# Tuning a nanobody against a putative acetyltransferase

Our target is a putative GCN5-related N-acetyltransferase from Flavobacteriales: MTIIPKKFSKLDIPIRVAWINDERINKSMSFSLPASIEATEAWFVNNIGNTKRADFSFFNEFGELIAMGGFTNINQQSQNAEFYIMVNPNMQGKGIGKQVSIWLFNYGFSVVKLNKIYLYTDDDNIKAYNIYEKAGFVLEGTLRQHHFRKNTWTNKRFYGLLRAEWNTKHWKKNIYNEV

Our starting binder is this nanobody: QVQLVESGGALVQPGGSLRLSCAASGFSISSYVMRWYRQAPGKEREWVAAIGYDGDVTTYEDSVKGRFTISRDDARNTVYLQMNSLKPEDTAVYYCAAVDPLKVSGDDPEKDVDHWGQGTQVTVSS

Structure prediction before any mutation:
């Protein structure tokens, strides 16, 4: 499928707010809820010129927004950053997450010049961490009772992917054949 | 009342140019993905071009790429299709379409269209 990356723009804010408030998105991500347009506009303004983030919107050939994603906490000295992705909640199960993630990893290692990309996922999110392990991410630790939601404490897994590992991993080819 | 009204369709000679306009009323196009479709006699309606709500994402069907340009003017609530180097196979009724990006399913792009225009006839003949 065609993916067209663009830098996140002010015009994406209503859709971003709607996605963050959608349970299909926020169940697997740590957001302050409910998201508001006003707060997100303030966040956008505060991020103008911010080199510690790179935020993208991804479109298909029909002009539909299919995903948002990027890097947070870009540390230029240590050359690492946190990865995030949101797939259009109405377009799940279409391989969008994989295609967009591959583009972002290539961007992170080749354009941002990262040495390491990292992420967190809930310990009970077996589907998510299996996907990242298949992509070559290495479990580096379990953060005990790191997230409070729905009146309970949950563990989080911390995963890392190094540039050298990405250059040698099979993620960009034949990964569907091994799942 | 929500409405899309196309205009600018005409009879032109091969190699000629036309500019189609699509004026919206009853809603703002500023948050919508806008598309052009066309339907030749006896054929199914086909997608021609799309423009994202920010105006920077533009895409075209292969047979019109390089000849047609989609644009939008959100202040005038209007979308345009500049058609150059027209060919007889471009003869069709051209439809403007508006798509709410929050409601798309991703299965059938044409079924995701919220609002259709009534169409404007373009005829390219010698």
């Amino acid at each position: 499928m065609t993916i067209i990356p663009k830098k996140f723009s002010k015009l994406d804010i209503p859709i971003r707010v709607a996605w963050i408030n959608d349970e299909r998105i926020n169940k697997s991500m740590s957001f302050s809820l409910p998201a508001s347009i006003e707060a997100t506009e303030a966040w956008f303004v505060n991020n103008i010129g911010n080199t510690k983030r790179a935020d993208f919107s991804f479109f298909n050939e029909f002009g539909e927004l299919i995903a948002m994603g990027g890097f947070t906490n870009i540390n230029q000295q240590s050359q690492n950053a946190e990865f995030y992705i949101m797939v259009n909640p109405n377009m799940q199960g279409k391989g969008i997450g994989k295609q967009v993630s591959i583009w972002l990893f290539n961007y992170g290692f080749s354009v941002v010049k990262l040495n390491k990309i990292y992420l967190y996922t809930d310990d009970d999110n077996i589907k998510a961490y299996n996907i990242y392990e298949k992509a070559g991410f290495v479990l580096e630790g379990t953060l005990r009772q790191h997230h409070f939601r729905k009146n309970t404490w949950t563990n989080k897994r911390f995963y890392g992917l190094l540039r050298a590992e990405w250059n040698t991993k099979h993620w960009k080819k034949n990964i569907y054949n091994e799942v | 009342q929500v409405q899309l009204v196309e205009s600018g369709g005409a009879l032109v000679q091969p190699g000629g140019s036309l500019r189609l306009s699509c004026a919206a009323s009853g809603f703002s196009i500023s948050s919508y993905v806008m598309r052009w479709y066309r339907q030749a006699p006896g054929k199914e309606r086909e997608w021609v071009a799309a423009i994202g709500y920010d105006g920077d994402v533009t895409t075209y069907e292969d047979s019109v790429k390089g000849r047609f340009t989609i644009s939008r003017d959100d202040a005038r609530n209007t979308v345009y299709l500049q058609m150059n180097s027209l060919k007889p196979e471009d003869t069709a009724v051209y439809y403007c379409a508006a798509v709410d990006p929050l409601k798309v399913s991703g299965d059938d792009p044409e079924k995701d269209v919220d609002h259709w225009g009534q169409g404007t006839q373009v005829t390219v003949s010698s």

Let's look at the site. At its center, a target loop carrying Glu61, Phe62, Gly63 and Glu64 follows the strand residue Phe59. On one side, a helix presents Leu11, Asp12 and Ile15, with Lys6 on a nearby strand. On the other lie the loop residues Asn90, Met91 and Lys94. The nanobody meets the central loop with CDR1 and framework Trp47, covers the helix and strands with CDR2, and stretches CDR3 from the helix across to Lys94.

Every structure and outcome here is a computed prediction, and nothing has been measured at the bench. Numbering runs sequentially along each chain, without an antibody scheme. Each mutant is compared with its parent, the best design so far.

## Thr59→His

We begin in CDR2 with Thr59→His, which is predicted to impair binding. In the parent, the threonine rests against the target's Glu61 and hydrogen-bonds to its backbone. The mutant cannot be placed on the target with confidence, so we can only infer that a histidine ring fits poorly where a small hydroxyl side chain reaches the main chain. We keep threonine.

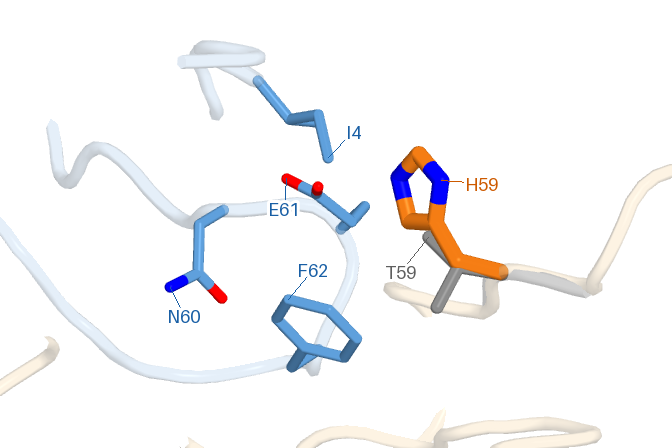
Thr59→His beside target Asn60, Glu61 and Phe62, with the old side chain in gray, the new one in orange and target residues in blue. Dashes in these pictures mark polar contacts in a single prediction; the discussion ignores those that don't recur across predictions.

## Thr59→Ile/Leu102→Asn/Asp112→Pro

The combination Thr59→Ile/Leu102→Asn/Asp112→Pro is computed to be unfavorable. Isoleucine has no hydroxyl to offer the backbone of target Glu61. In CDR3, a polar amide replaces the leucine lying against target Ile15, while proline removes a negative charge near target Glu64 but also constrains the loop. No reliable bound structure emerges, and any of these mutations could be responsible. The parent stays.

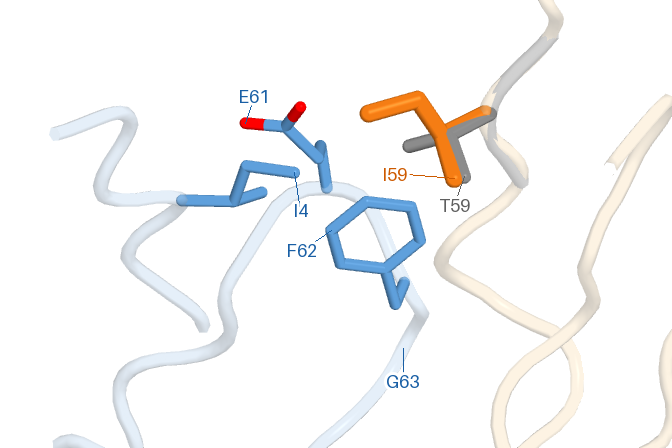
Thr59→Ile, with the mutant laid onto the parent's pose, near target Glu61, Phe62 and Gly63.

## Arg35→Lys/Gly106→Glu

With Arg35→Lys/Gly106→Glu, predicted binding is reduced. Arg35 in CDR1 hydrogen-bonds to the backbone of target Phe62 and forms a salt bridge with Glu64. Lysine keeps the charge, but without the broad guanidinium group it may struggle to do both jobs. Gly106 in CDR3 only grazes target Glu64, Met91 and Lys94, and a glutamate there adds bulk and charge. The mutant's pose is uncertain, so we cannot separate these effects, and neither mutation goes forward.

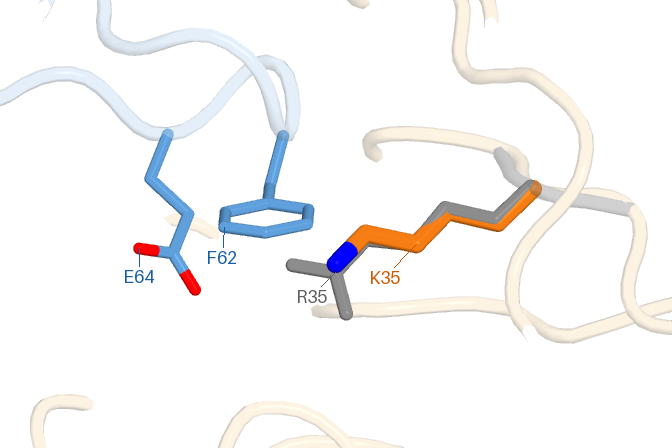
Arg35→Lys, with the mutant superimposed on the parent's pose, beside target Phe62 and Glu64.

## Val57→Tyr

Back in CDR2, Val57→Tyr is predicted to impair binding. The valine sits against the target's Lys6 and Phe59. A much larger ring may not fit that space, although we have no trustworthy pose to confirm crowding. Valine remains.

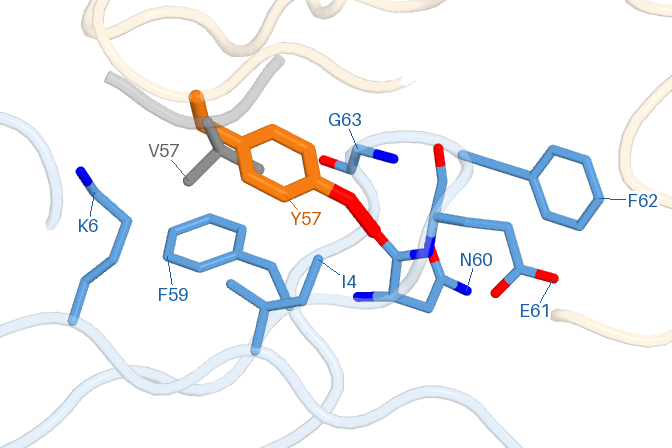
Val57→Tyr among target Ile4, Lys6, Phe59 and the loop from Asn60 to Gly63.

## Tyr53→Phe/Ser105→Asp/Gly106→Asn

Predicted binding is reduced for Tyr53→Phe/Ser105→Asp/Gly106→Asn. Tyr53 in CDR2 lies against target Leu11, Asp12, Ile15 and Phe59, and hydrogen-bonds to Asp12. Phenylalanine keeps the ring but gives up the hydroxyl. The other mutations alter a stretch of CDR3 that skims target Met91 and Lys94. Losing the hydrogen bond is a plausible cost, but this mutant neither isolates it nor gives a dependable pose. We stay with the starting design.

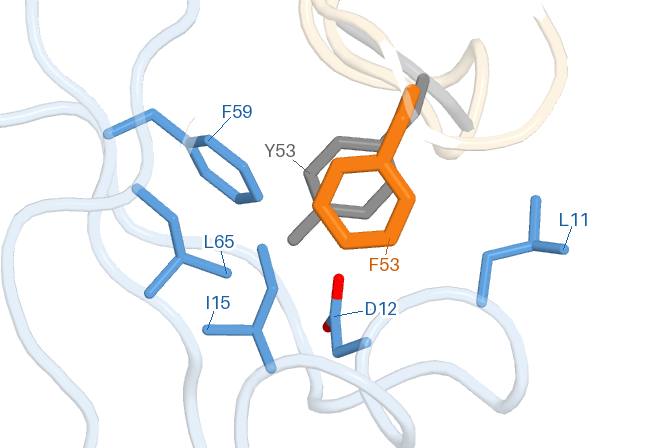
Tyr53→Phe beside target Leu11, Asp12, Ile15 and Phe59.

## Val33→Thr

With Val33→Thr in CDR1, the modelled interface improves greatly. Valine touches target Gly63, whereas threonine, nearly the same shape, lies against Glu64 and hydrogen-bonds to it. The surroundings adjust too: the binder's Arg35 trades its hydrogen bond to target Phe62 for packing, and its Val104 loses a backbone hydrogen bond to target Asn90. Engaging Glu64 appears to outweigh those losses. This mutant becomes the parent.

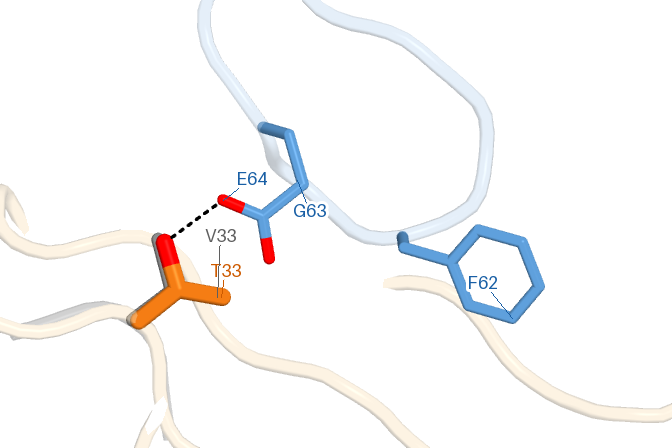
Val33→Thr next to target Phe62, Gly63 and Glu64.

## Ser105→Thr

Ser105→Thr in CDR3 is computed to be favorable. Serine and threonine both merely brush target Asn90, Met91 and Lys94, so the contacts do not explain the gain. Perhaps the branched side chain steadies the loop. We carry Thr105 forward with Thr33.

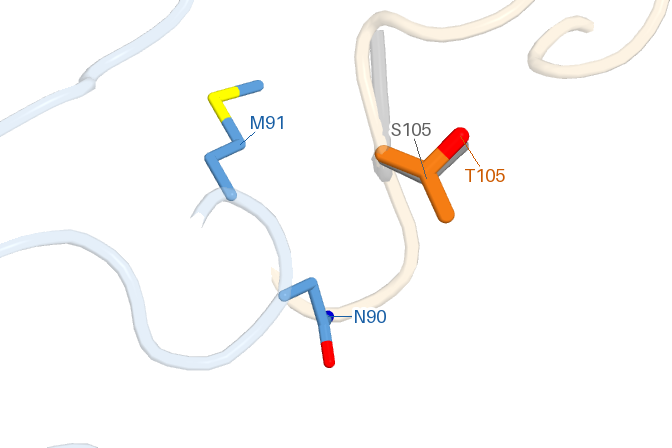
Ser105→Thr near target Asn90 and Met91.

## Tyr53→Leu/Asp54→Asn/Gly106→Val

Tyr53→Leu/Asp54→Asn/Gly106→Val is predicted to impair binding severely. Leucine lacks both the tyrosine's ring and its hydroxyl for target Asp12. In this parent, Asp54 of CDR2 touches target Leu11 and forms a salt bridge with Lys6, while sitting near the like charge of Asp12. Neutralizing it would remove an attraction along with a repulsion. Valine adds bulk where Gly106 scarcely reaches target Met91 and Lys94. Without a credible pose we cannot divide the blame, and the parent stands.

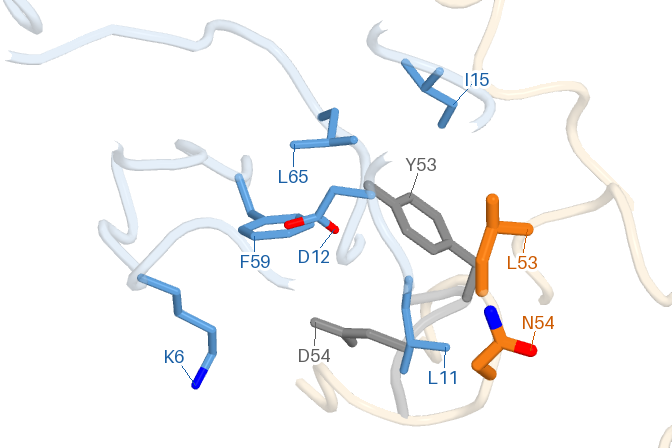
Tyr53→Leu/Asp54→Asn with target Lys6, Leu11, Asp12, Ile15 and Phe59.

## Thr33→Ile/Asp112→Asn

Predicted binding is improved by Thr33→Ile/Asp112→Asn. Isoleucine gives up the threonine's hydrogen bond to target Glu64 but lies against both Gly63 and Glu64. In CDR3, Asp112 has no stable contact in the parent, while Asn112 hydrogen-bonds to Glu64. Notice that the glutamate still has a neutral donor, now from another loop.

Elsewhere in the binder, Arg35 and Val104 regain their hydrogen bonds to the target, and Thr105 settles against target Asn90. Val99 loses contact with target Glu64, and Leu102 with target Ala18 and Asn90. Packing and hydrogen bonding may be better shared out this way, but neither mutation is tested alone. Both enter the new parent.

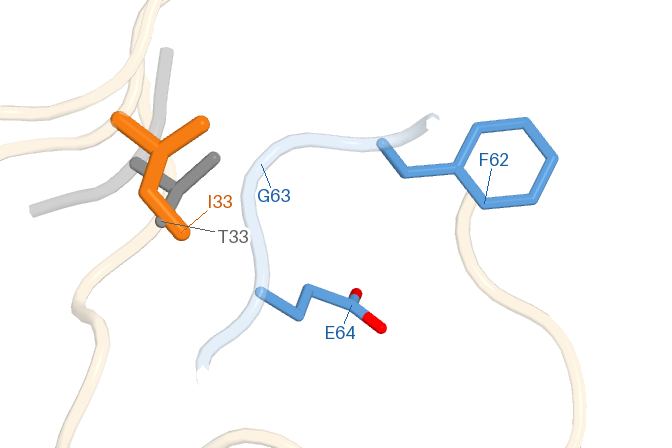
Thr33→Ile beside target Phe62, Gly63 and Glu64.

## Tyr53→Asn

With Tyr53→Asn, the modelled interface deteriorates sharply. Tyrosine spans target Leu11, Ile15 and Phe59 and hydrogen-bonds to Asp12, whereas asparagine hardly reaches Leu11. The binder's Val57 and Val104 also come away from target Phe59 and Met91, respectively, although its Asp107 gains contact with Lys94. A short polar side chain seems to leave the hydrophobic patch uncovered. We keep tyrosine.

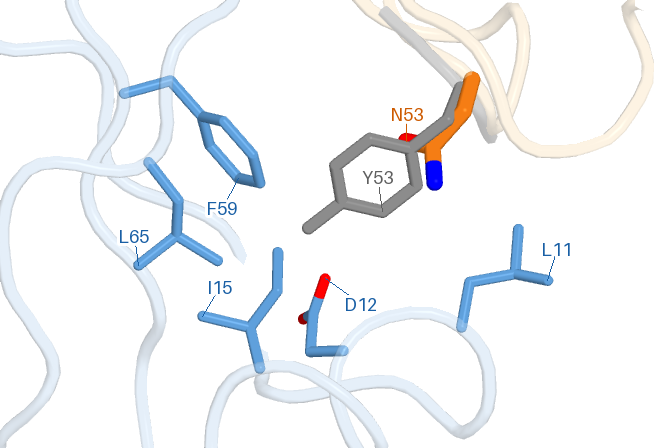
Tyr53→Asn facing target Leu11, Asp12, Ile15 and Phe59.

## Ser31→Thr/Asp107→Thr

Ser31→Thr/Asp107→Thr leaves predicted binding essentially unchanged. Position 31 in CDR1 makes no lasting contact either way. Nor does Asp107 in this parent, but Thr107 rests on target Met91 and Lys94, and the binder's Leu102 picks up target Pro14. In exchange, Val104 of CDR3 leaves target Met91, while Thr105 and Gly106 lose their contacts with target Asn90. Gains and losses appear to cancel, and the parent is retained.

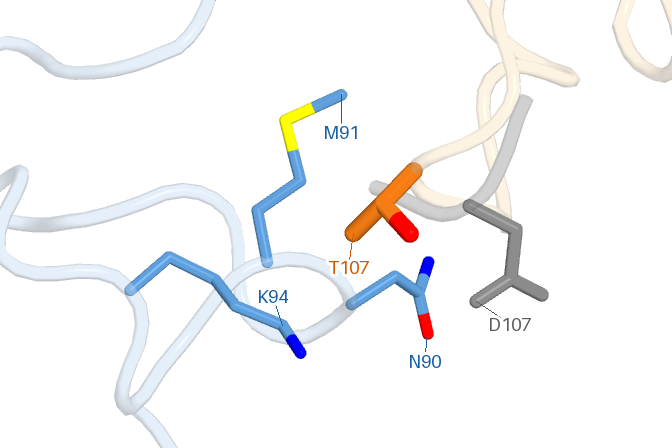
Asp107→Thr near target Asn90, Met91 and Lys94.

## Tyr53→Leu

On its own, Tyr53→Leu is computed to be unfavorable. Leucine holds on to target Leu11 but loses Ile15, Phe59 and the hydrogen bond to Asp12. The binder's Asp56 swaps its salt bridge with target Lys6 for a backbone hydrogen bond, and Val104 loses its bond to target Asn90. The penalty is smaller than with asparagine, which suggests that a hydrophobic side chain does part of the tyrosine's job. The parent stays.

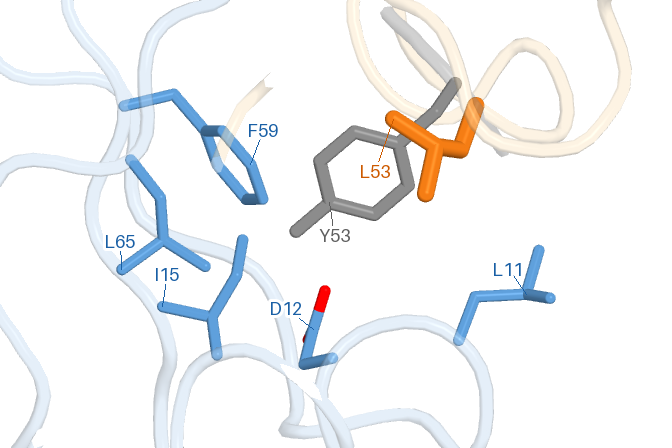
Tyr53→Leu beside target Leu11, Asp12, Ile15 and Phe59.

## Asp100→Asn

Asp100→Asn in CDR3 is computed to be about neutral. Neither residue holds a steady contact with the target, so this charge seems to matter little to the interface. We do not adopt the mutation.

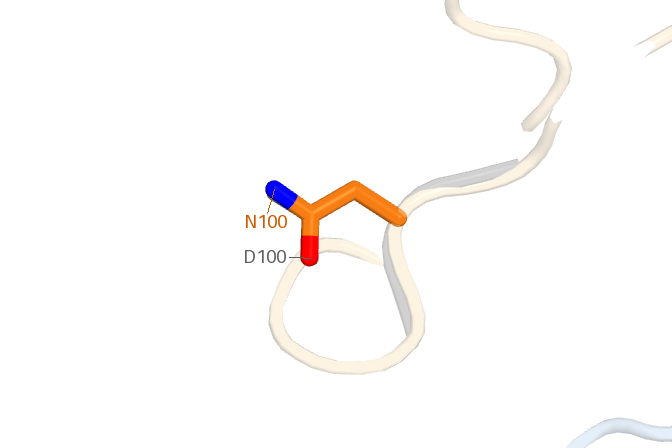
Asp100→Asn, with no target residue close enough to be drawn.

## Tyr53→Thr

Predicted binding is greatly reduced by Tyr53→Thr. Threonine only grazes target Leu11, giving up the tyrosine's packing and its bond to Asp12, and the binder's Asp56 loses its salt bridge with target Lys6. A hydroxyl apparently helps little on a side chain too short to cross the patch. Tyrosine remains.

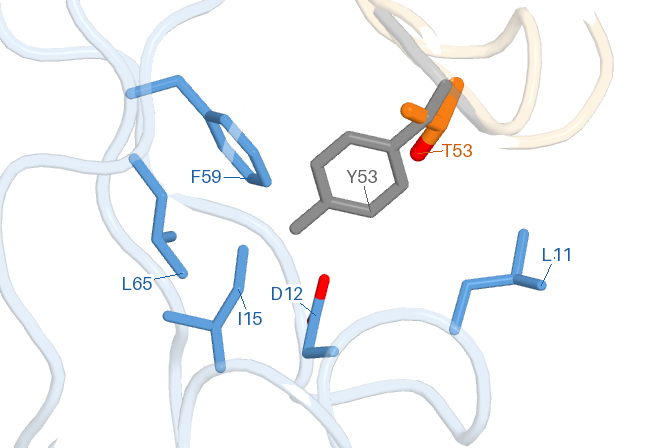
Tyr53→Thr with target Leu11, Asp12, Ile15 and Phe59.

## Ser28→Thr/Gly52→Ala/Gly55→Ala

Ser28→Thr/Gly52→Ala/Gly55→Ala is predicted to improve binding. In CDR2, Gly52 has no stable contact, while Ala52 nestles against target Phe59 and Gly63. Positions 28 in CDR1 and 55 in CDR2 make no steady contact before or after, and the binder's Thr105 and Gly106 lose their hold on target Asn90. The methyl at 52 is the most visible explanation, but the mutations arrive together, and replacing glycines may also stiffen CDR2. We keep all three.

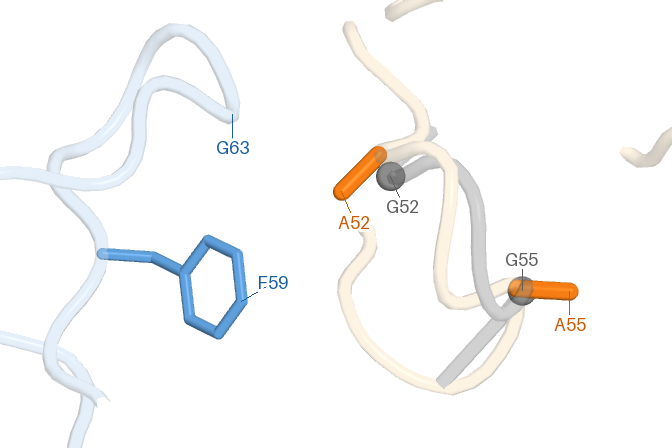
Gly52→Ala/Gly55→Ala with target Phe59 and Gly63.

## The resulting design

That last mutant is our best overall. Relative to the start it carries Ser28→Thr/Val33→Ile/Gly52→Ala/Gly55→Ala/Ser105→Thr/Asp112→Asn. Its predicted binding is greatly improved, and its interface is modelled with confidence.

Here is its sequence: QVQLVESGGALVQPGGSLRLSCAASGFTISSYIMRWYRQAPGKEREWVAAIAYDADVTTYEDSVKGRFTISRDDARNTVYLQMNSLKPEDTAVYYCAAVDPLKVTGDDPEKNVDHWGQGTQVTVSS

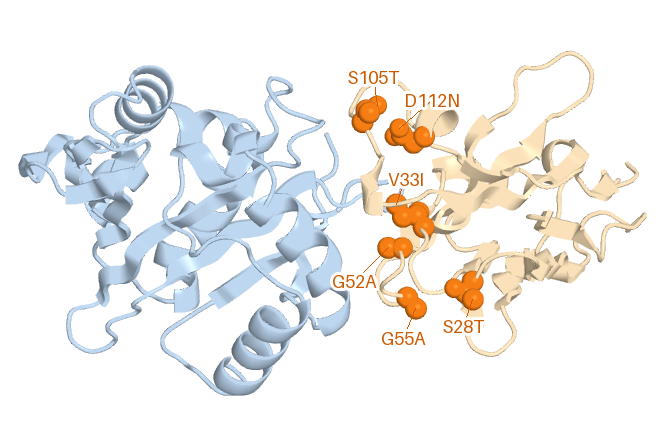
The whole final complex, with the target in pale blue, the binder in pale orange and side chains that differ from the start as orange spheres.

## What this target wants

At the patch formed by target Leu11, Ile15 and Phe59, the predictions favor tyrosine at binder position 53, with a ring to cover the surface and a hydroxyl to reach Asp12. Beside it, the favored design has compact hydrophobic residues, Ala52 and Val57, against target Phe59, and the acidic Asp54 and Asp56 paired with target Lys6.

At the target's central loop, the predictions favor close packing and hydrogen-bond donors. Binder position 33 does well with a branched side chain that reaches Glu64, either threonine or, together with Asn112, isoleucine. Arg35 supplies the counter-charge, Arg35 and Thr59 bond to the loop's backbone, and Trp47, Ala50 and Pro109 surround target Phe62. Elsewhere in CDR3, the nonpolar Pro101 and Leu102 cover target Ile15, Val104 covers Met91, Asp107 pairs with Lys94, and threonine is preferred to serine at 105.

The predictions argue against shortening the binder's Tyr53, especially to a polar residue, and against tyrosine at 57 or histidine at 59. Replacing Arg35, Asp54, Leu102 or Gly106 also calls for caution, although that evidence comes only from combined mutations.